# Reshaping a nanobody against a Streptomyces DUF6415 protein

The nanobody covers a mostly helical surface of its target, a DUF6415 family natural product biosynthesis protein from Streptomyces. Leucines form the middle of this patch, bordered by polar and charged residues and a loop near the N-terminus.

Target sequence: MANATAPETKGADRTVQVDVKSIRATTDLLLSPDPGFPGIGEEDNWETLYLLLRGLIMTLIPQVEIRMMGLPESDVPRACASACIGEAQMRLRIGLGDQQGVRIAVAQRLARSVKALLDHYENLASESHT

Starting nanobody: QVQLQESGGGLVQAGGSLRLSCAASGSTSSIFLMGWYRQAPGKEREFVAAIFSNGIPFYADSVKGRFTISRDNAKNTVYLQMNSLKPEDTAVYYCAVVPLGPSVRRYWGQGTQVTVSS

The predicted pose of the binder on its target:
Amino acid sequence: MANATAPETKGADRTVQVDVKSIRATTDLLLSPDPGFPGIGEEDNWETLYLLLRGLIMTLIPQVEIRMMGLPESDVPRACASACIGEAQMRLRIGLGDQQGVRIAVAQRLARSVKALLDHYENLASESHT
Amino acid sequence: QVQLQESGGGLVQAGGSLRLSCAASGSTSSIFLMGWYRQAPGKEREFVAAIFSNGIPFYADSVKGRFTISRDNAKNTVYLQMNSLKPEDTAVYYCAVVPLGPSVRRYWGQGTQVTVSS
Repeated sequence: MANATAPETKGADRTVQVDVKSIRATTDLLLSPDPGFPGIGEEDNWETLYLLLRGLIMTLIPQVEIRMMGLPESDVPRACASACIGEAQMRLRIGLGDQQGVRIAVAQRLARSVKALLDHYENLASESHT
Repeated sequence: QVQLQESGGGLVQAGGSLRLSCAASGSTSSIFLMGWYRQAPGKEREFVAAIFSNGIPFYADSVKGRFTISRDNAKNTVYLQMNSLKPEDTAVYYCAVVPLGPSVRRYWGQGTQVTVSS
């Protein structure tokens, strides 16, 4: 089981565009009722998926934080986004495991955080432009 | 359809340095994750380092402090600076990349040999 420390978001290039469409396509695949993990089934493909999902979480957290900081601390959407970030940070500590059923569950849990962070990213943007 | 071109491998004395490069071509979308794996004779392939498109790196414990991964997004190229090389770093080094999209597929390079002599 891999041990993970808190993610490093220092030095993230905030000018990199968030490719919302492609990220949603990835999470839709992983969270579908019949997920059909194409190319998943070999040992090293699970490690790649795990790194991808952790990387997406680490990419989205600072992007959501930027949008949150434009809102009052009492703002309900801000509080919800903050809770989502906290949960995602906790999930980054989950190891991949050796059993395929555990690996699927870990990947789906991480994918749910990616989807939720992306939802907050888009929701907070619409608030700033209404 | 992604094609990978690795370079920079070779023979080096222990304590020396090498810089590996891997250029990706043929992708119509940004490549989110780029990284390096290695395989020594008689051993399983192991993760070395990866870097996300936003520049955040991730390293295996065995190489932290000695290796530095970086990328140039304009060139779709990932680099691995390997310092303080040891004989146990001897391996074939493989570039790997993962584009974002509706499938999760890893594309592999053909590998480049790194040999560290004592």

All structures and binding outcomes here are computed, not measured. Numbering runs sequentially along each chain, not by an antibody scheme. Each mutant is made from the best design so far and compared with it.

## Val104 to Tyr

Give me a call on Val104 to Tyr: keep, cut, or indifferent?

Prediction: Cut; binding worsens. In CDR3, Val104 rests against target Leu49 and Leu52. The mutant cannot be placed reliably, so how this starting interface handles the larger ring is unclear.

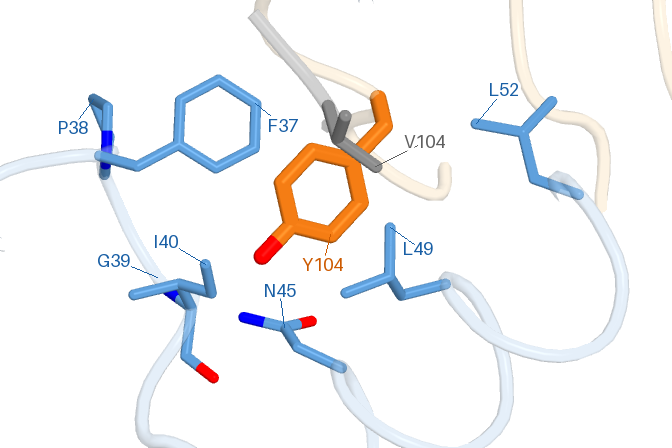
Val104 to Tyr near target Asn45, Leu49 and Leu52, with the old side chain gray, the new one orange and target residues blue. The close-ups each come from a single predicted structure, whose polar contacts are dashed; the text follows the consensus of the predictions, so the two can differ.

## Val98 to Leu, Pro102 to Ser

Should I expect Val98 to Leu with Pro102 to Ser to boost binding?

Prediction: No, expect a decline. Val98 touches target Thr48 and Leu52, and Pro102 meets target Ala25. The new arrangement is uncertain; crowding or a floppier CDR3 could be responsible.

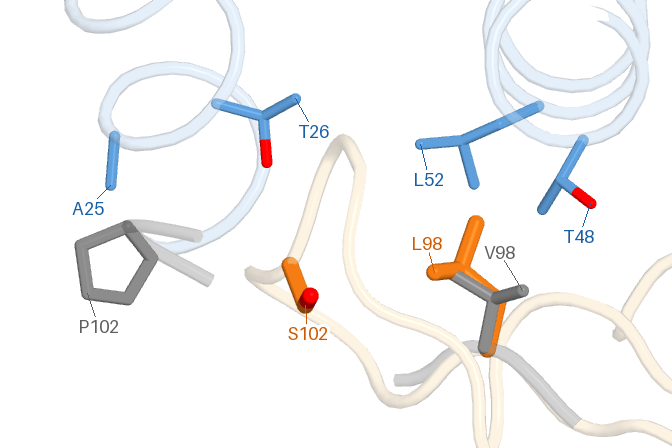
Val98 to Leu and Pro102 to Ser, overlaid on the earlier pose near target Ala25, Thr48 and Leu52.

## Ile56 to Ala, Gly101 to Ser

Quick question: do Ile56 to Ala and Gly101 to Ser improve binding?

Prediction: No, the mutant binds far worse. Ile56 in CDR2 contacts target Glu8 and Ala12, while Gly101's backbone hydrogen-bonds to target Thr26. No dependable structure emerges, but alanine may sacrifice packing and serine may distort the loop.

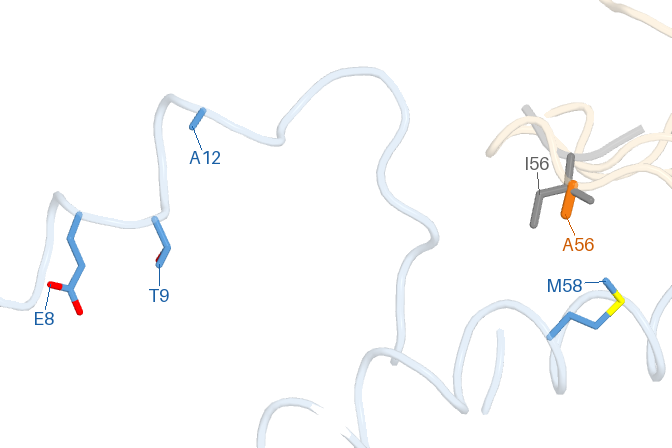
Ile56 to Ala beside target Glu8, Thr9 and Ala12.

## Arg106 to His

Is the Arg106 to His mutant worth synthesizing for tighter binding?

Prediction: No, it probably binds much worse. Arg106 in CDR3 forms a salt bridge with target Asp44 and hydrogen-bonds to its backbone and to target Thr48. Histidine's placement is unresolved. Shorter and mostly neutral, it plausibly removes an anchor that this design depends on.

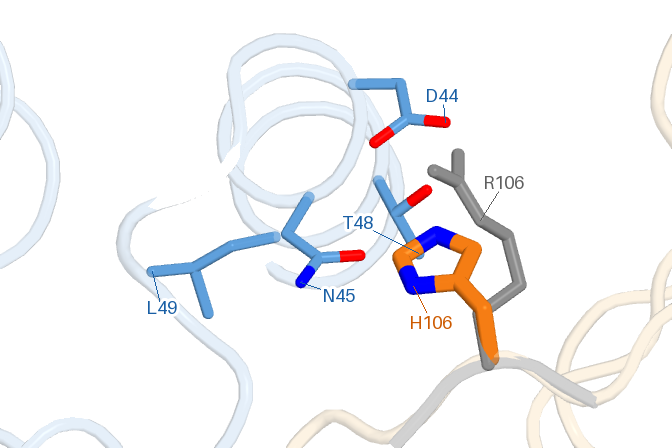
Arg106 to His, overlaid on the earlier pose near target Asp44 and Thr48.

## Gly101 to His

Does Gly101 to His leave binding intact?

Prediction: No, it impairs binding. Glycine brings the CDR3 backbone within hydrogen-bonding reach of target Thr26. A side chain may hinder that approach, though the mutant's geometry is too uncertain to tell.

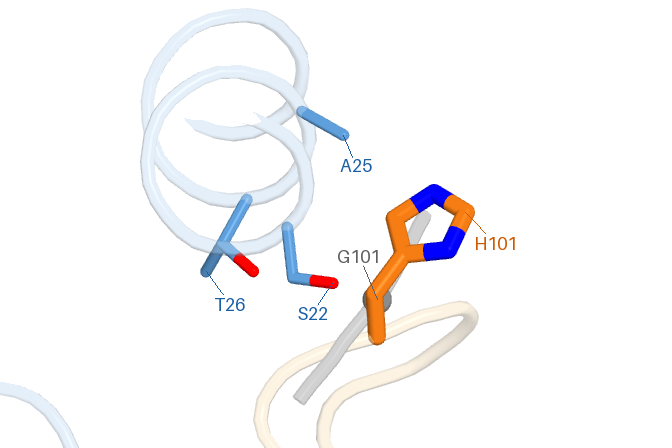
Gly101 to His beside target Ser22, Ala25 and Thr26.

## Phe58 to Tyr, Arg105 to Tyr

Phe58 to Tyr with Arg105 to Tyr: keep, cut, or indifferent?

Prediction: Indifferent; binding is flat. Either ring at CDR2 position 58 lies against target Leu51, and neither residue at CDR3 position 105 holds a steady contact. The starting nanobody remains the best design so far.

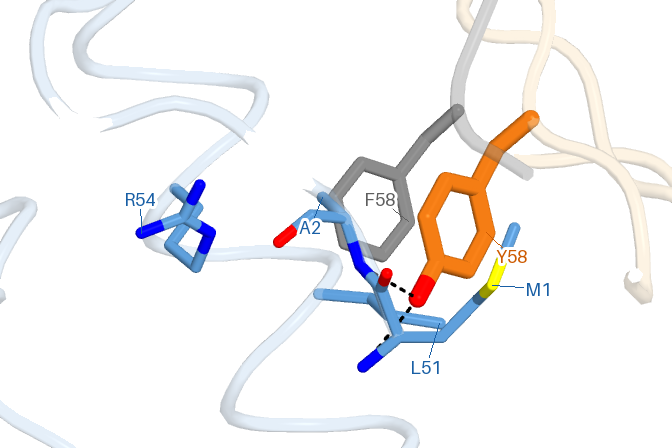
Phe58 to Tyr beside target Leu51 and Arg54.

## Phe58 to Glu, Arg106 to His

Should I expect Phe58 to Glu with Arg106 to His to boost binding?

Prediction: Yes, a large boost is likely. Glu58 still touches target Leu51, adds target Met58 and forms a salt bridge with target Arg54. His106 gives up arginine's polar bonds and rests against target Asn45 and Thr48. Framework Tyr37 and Phe47 gain contacts with target Thr48 and Glu47, respectively, while binder Asn54 loses its hydrogen bond to target Thr59.

Since His106 alone is harmful, the gain points to Glu58, probably through charge pairing. Both changes carry forward.

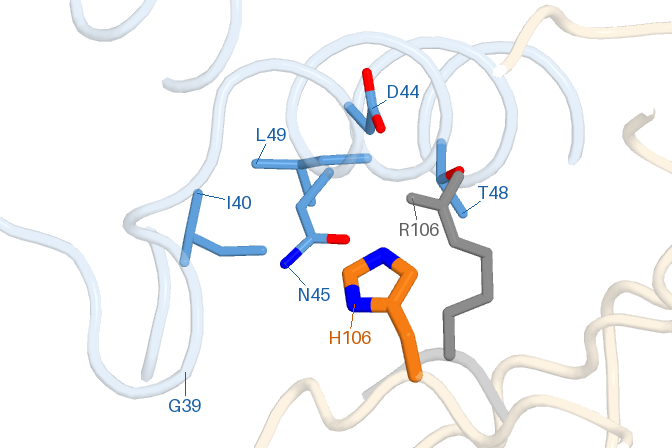
Arg106 to His beside target Asp44, Asn45 and Thr48.

## Phe32 to Tyr, Leu100 to Asn

Do Phe32 to Tyr and Leu100 to Asn make the nanobody bind better?

Prediction: No, it binds far worse. Phe32 in CDR1 covers target Leu52, Gly55, Leu56 and Thr59; Leu100 in CDR3 meets target Ser22 and Leu56. The mutant has no trustworthy placement, but burying polar groups in this largely oily patch is probably costly.

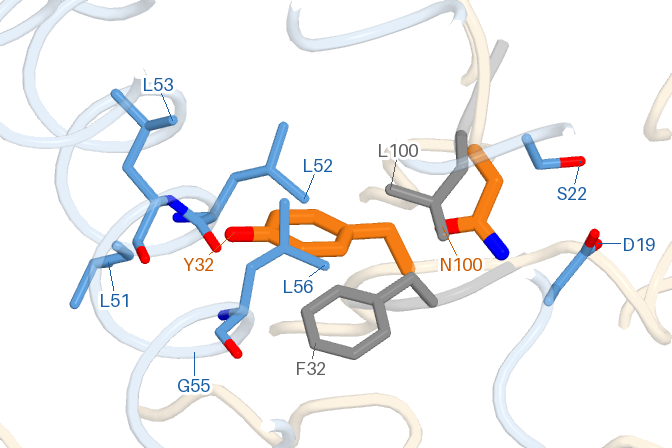
Phe32 to Tyr and Leu100 to Asn, overlaid on the earlier pose near target Ser22, Leu52 and Leu56.

## Asn54 to Tyr, His106 to Asn

Is Asn54 to Tyr with His106 to Asn worth making for tighter binding?

Prediction: No, it probably binds worse. In CDR2, Tyr54 reaches target Val16 but loses the backbone hydrogen bond to target Asp13. Asn106 adds a hydrogen bond to target Asn45, while binder Phe32 and Ile56 lose some packing. The losses apparently outweigh the gains.

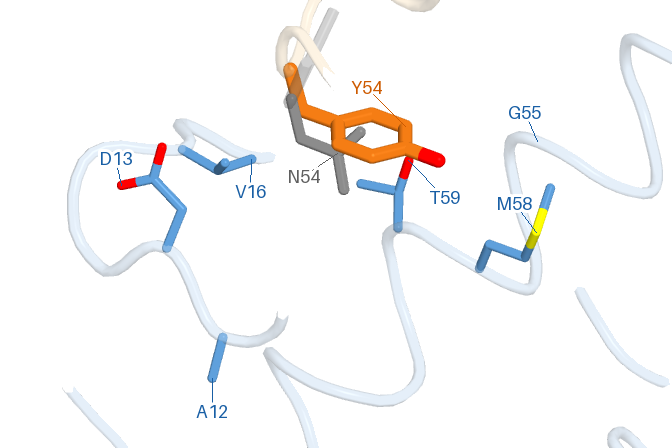
Asn54 to Tyr beside target Asp13, Val16 and Thr59.

## Phe32 to Leu, Gly101 to Glu

Do Phe32 to Leu and Gly101 to Glu leave binding intact?

Prediction: No, they impair it severely. The new contacts cannot be assigned. Removing the ring over target Leu52 and Leu56 could matter, as could disturbing glycine's backbone bonds to target Thr26.

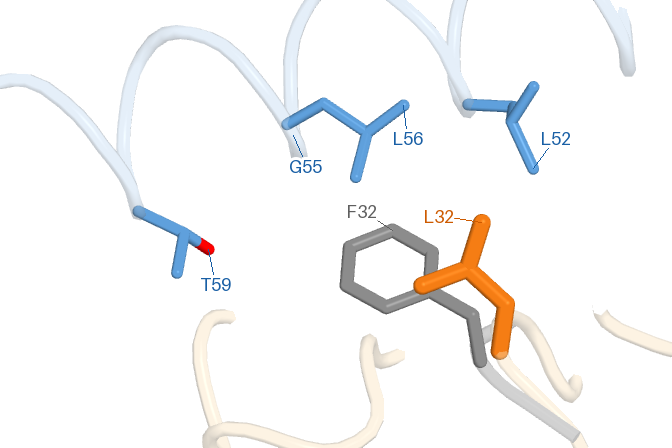
Phe32 to Leu beside target Leu52, Gly55, Leu56 and Thr59.

## Ile56 to Thr, His106 to Arg

What is the call on Ile56 to Thr with His106 to Arg: keep, cut, or indifferent?

Prediction: Indifferent; binding is about level. Thr56 lets go of target Thr9, Ala12 and Met58. Arg106 regains its bonds to target Asp44 and Thr48, but framework Arg45 and Tyr37 lose theirs to those residues. These trades may cancel, and neither change is kept.

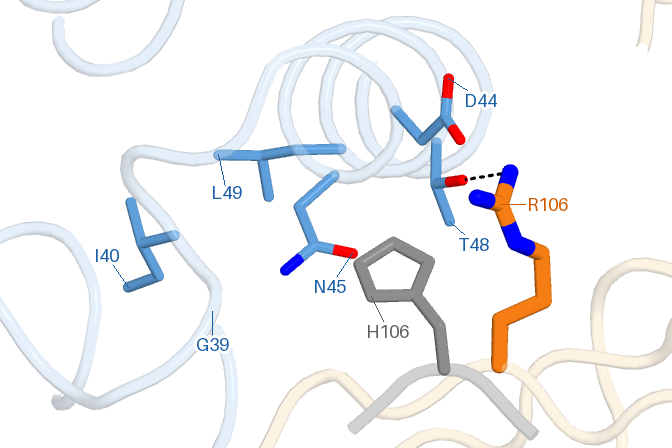
His106 to Arg beside target Asp44 and Thr48.

## Glu58 to Phe, Val98 to Leu

Should I expect Glu58 to Phe with Val98 to Leu to boost binding?

Prediction: No, expect a steep decline. Phenylalanine cannot form the salt bridge with target Arg54, and leucine may crowd target Leu52. Both explanations are inferences, since the mutant's position is poorly defined.

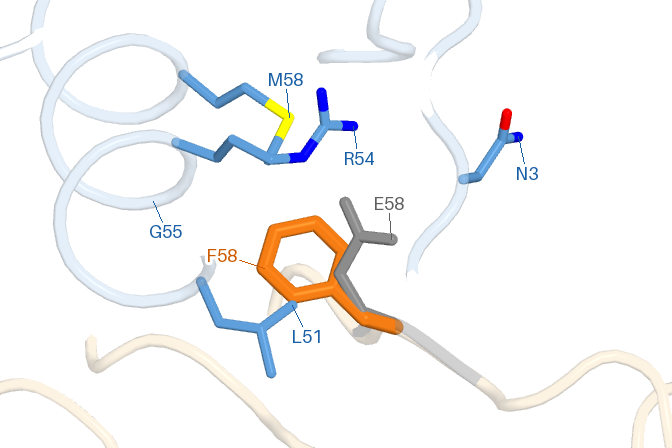
Glu58 to Phe, overlaid on the earlier pose near target Leu51, Arg54 and Met58.

## Val104 to Tyr, alongside Glu58 and His106

Quick question: does Val104 to Tyr make this design bind better?

Prediction: Yes, binding goes up. Valine here touches only target Leu49. Tyrosine also covers target Leu52 and hydrogen-bonds to the target backbone at Asn45 and Leu49, while binder Asn54 regains its bond to target Thr59. The same change hurts the starting design, suggesting that the ring fits only in the adjusted interface. Tyr104 carries forward.

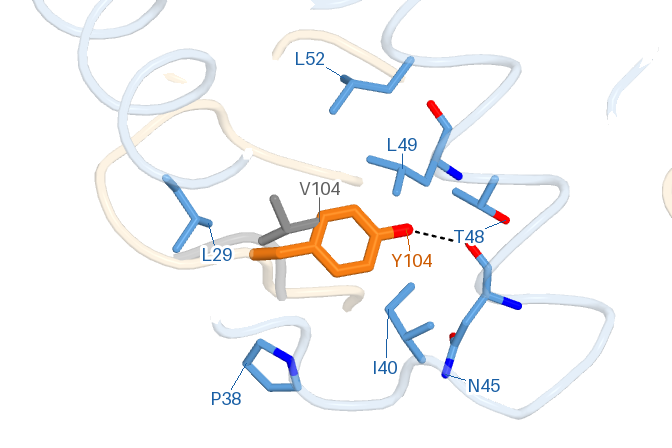
Val104 to Tyr beside target Asn45, Leu49 and Leu52.

## Phe32 to Trp, Leu100 to Ile

Is Phe32 to Trp with Leu100 to Ile worth synthesizing for tighter binding?

Prediction: No, it probably binds much worse. Trp32 keeps phenylalanine's partners, and Ile100 trades target Leu56 for Ile23 and Leu52. Nearby contacts are both gained and lost, with nothing that clearly explains so large a drop.

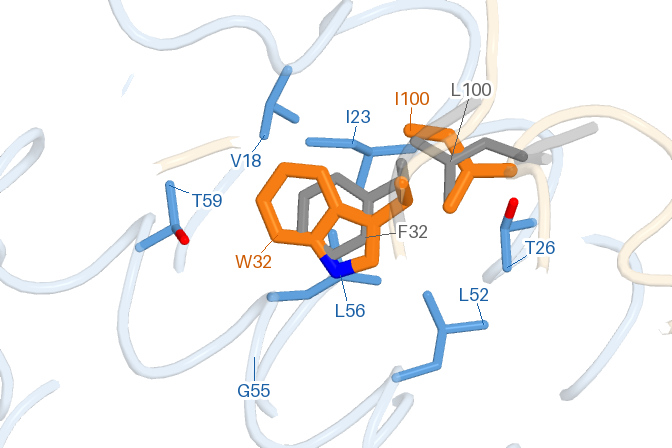
Phe32 to Trp and Leu100 to Ile beside target Ile23, Leu52 and Leu56.

## Phe32 to Val, Val98 to Met

Does binding stay intact with Phe32 to Val and Val98 to Met?

Prediction: No, it suffers badly. Val32 only grazes target Leu52, giving up the ring's broad coverage. Met98 extends to target Thr48 and Leu49, but CDR2 loses several contacts. Hollowing out the central patch is a plausible cause, although neither change is tried alone.

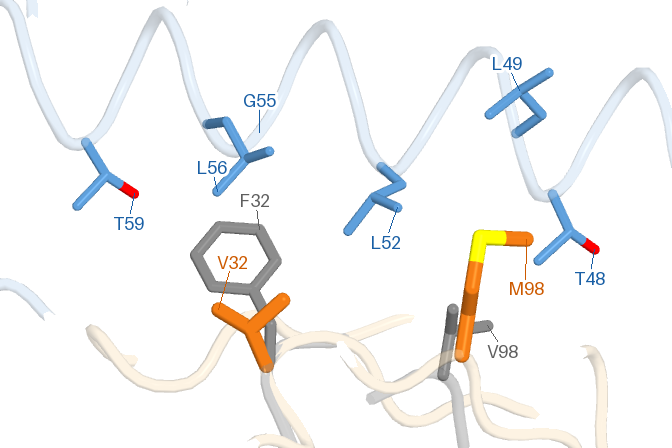
Phe32 to Val and Val98 to Met beside target Thr48, Leu52 and Leu56.

## Ile56 to Val, Tyr104 to Met

Ile56 to Val with Tyr104 to Met: keep, cut, or indifferent?

Prediction: Cut; binding worsens sharply. The shorter Val56 no longer holds target Thr9, Ala12 or Met58. Met104 spreads to target Thr26, Leu29 and Leu30 but lacks tyrosine's hydrogen bonds. Touching more residues at one position need not offset losses elsewhere.

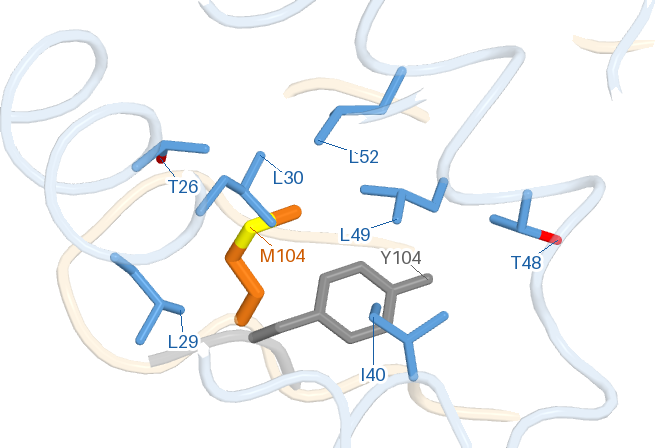
Tyr104 to Met beside target Leu29, Leu30, Leu49 and Leu52.

## Ser53 to Thr, His106 to Lys

Should I expect Ser53 to Thr with His106 to Lys to boost binding?

Prediction: Yes, a boost is likely. In CDR2, Thr53 has an extra methyl group and settles against target Val16, which serine only brushes. Lys106 forms a salt bridge with target Asp44 and hydrogen-bonds to target Thr48, though binder Asn54 leaves target Thr59. Either change could supply the gain, and both are kept.

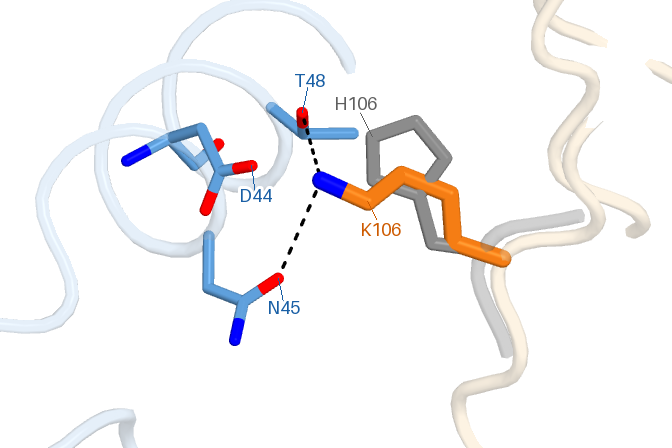
His106 to Lys beside target Asp44, Asn45 and Thr48.

## What this target wants

The best design overall combines Ser53 to Thr, Phe58 to Glu, Val104 to Tyr and Arg106 to Lys. It has a confidently modelled interface and is predicted to bind far better than the start.

Final nanobody: QVQLQESGGGLVQAGGSLRLSCAASGSTSSIFLMGWYRQAPGKEREFVAAIFTNGIPEYADSVKGRFTISRDNAKNTVYLQMNSLKPEDTAVYYCAVVPLGPSYRKYWGQGTQVTVSS

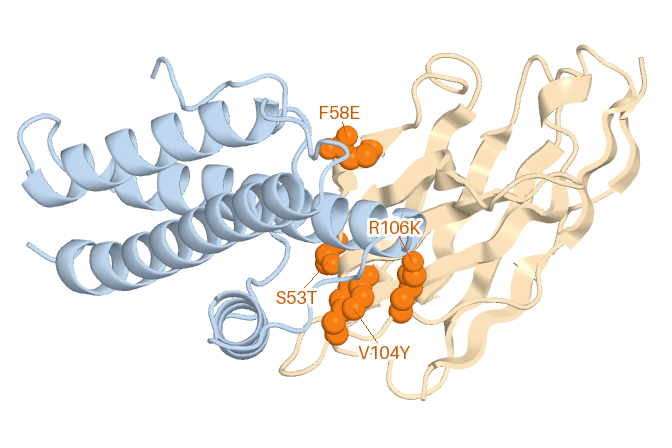
The final complex, target pale blue and binder pale orange, with side chains that differ from the start as orange spheres.

The predictions favor a hydrophobic center, with binder Phe32, Val98 and Leu100 covering target Leu52 and Leu56. Around it they favor complementary charges, most clearly Glu58 facing target Arg54. With that pair present, Tyr104 suits the leucine patch, and Lys106 facing target Asp44 does well together with Thr53 against target Val16.

They also favor keeping Gly101 and Asn54 for their backbone hydrogen bonds, and Ile56 for its reach to the target loop. They argue against a side chain at 101, a shorter one at 56, a larger one at 98, or replacing Phe32 or Leu100, though most of these cautions rest on paired changes.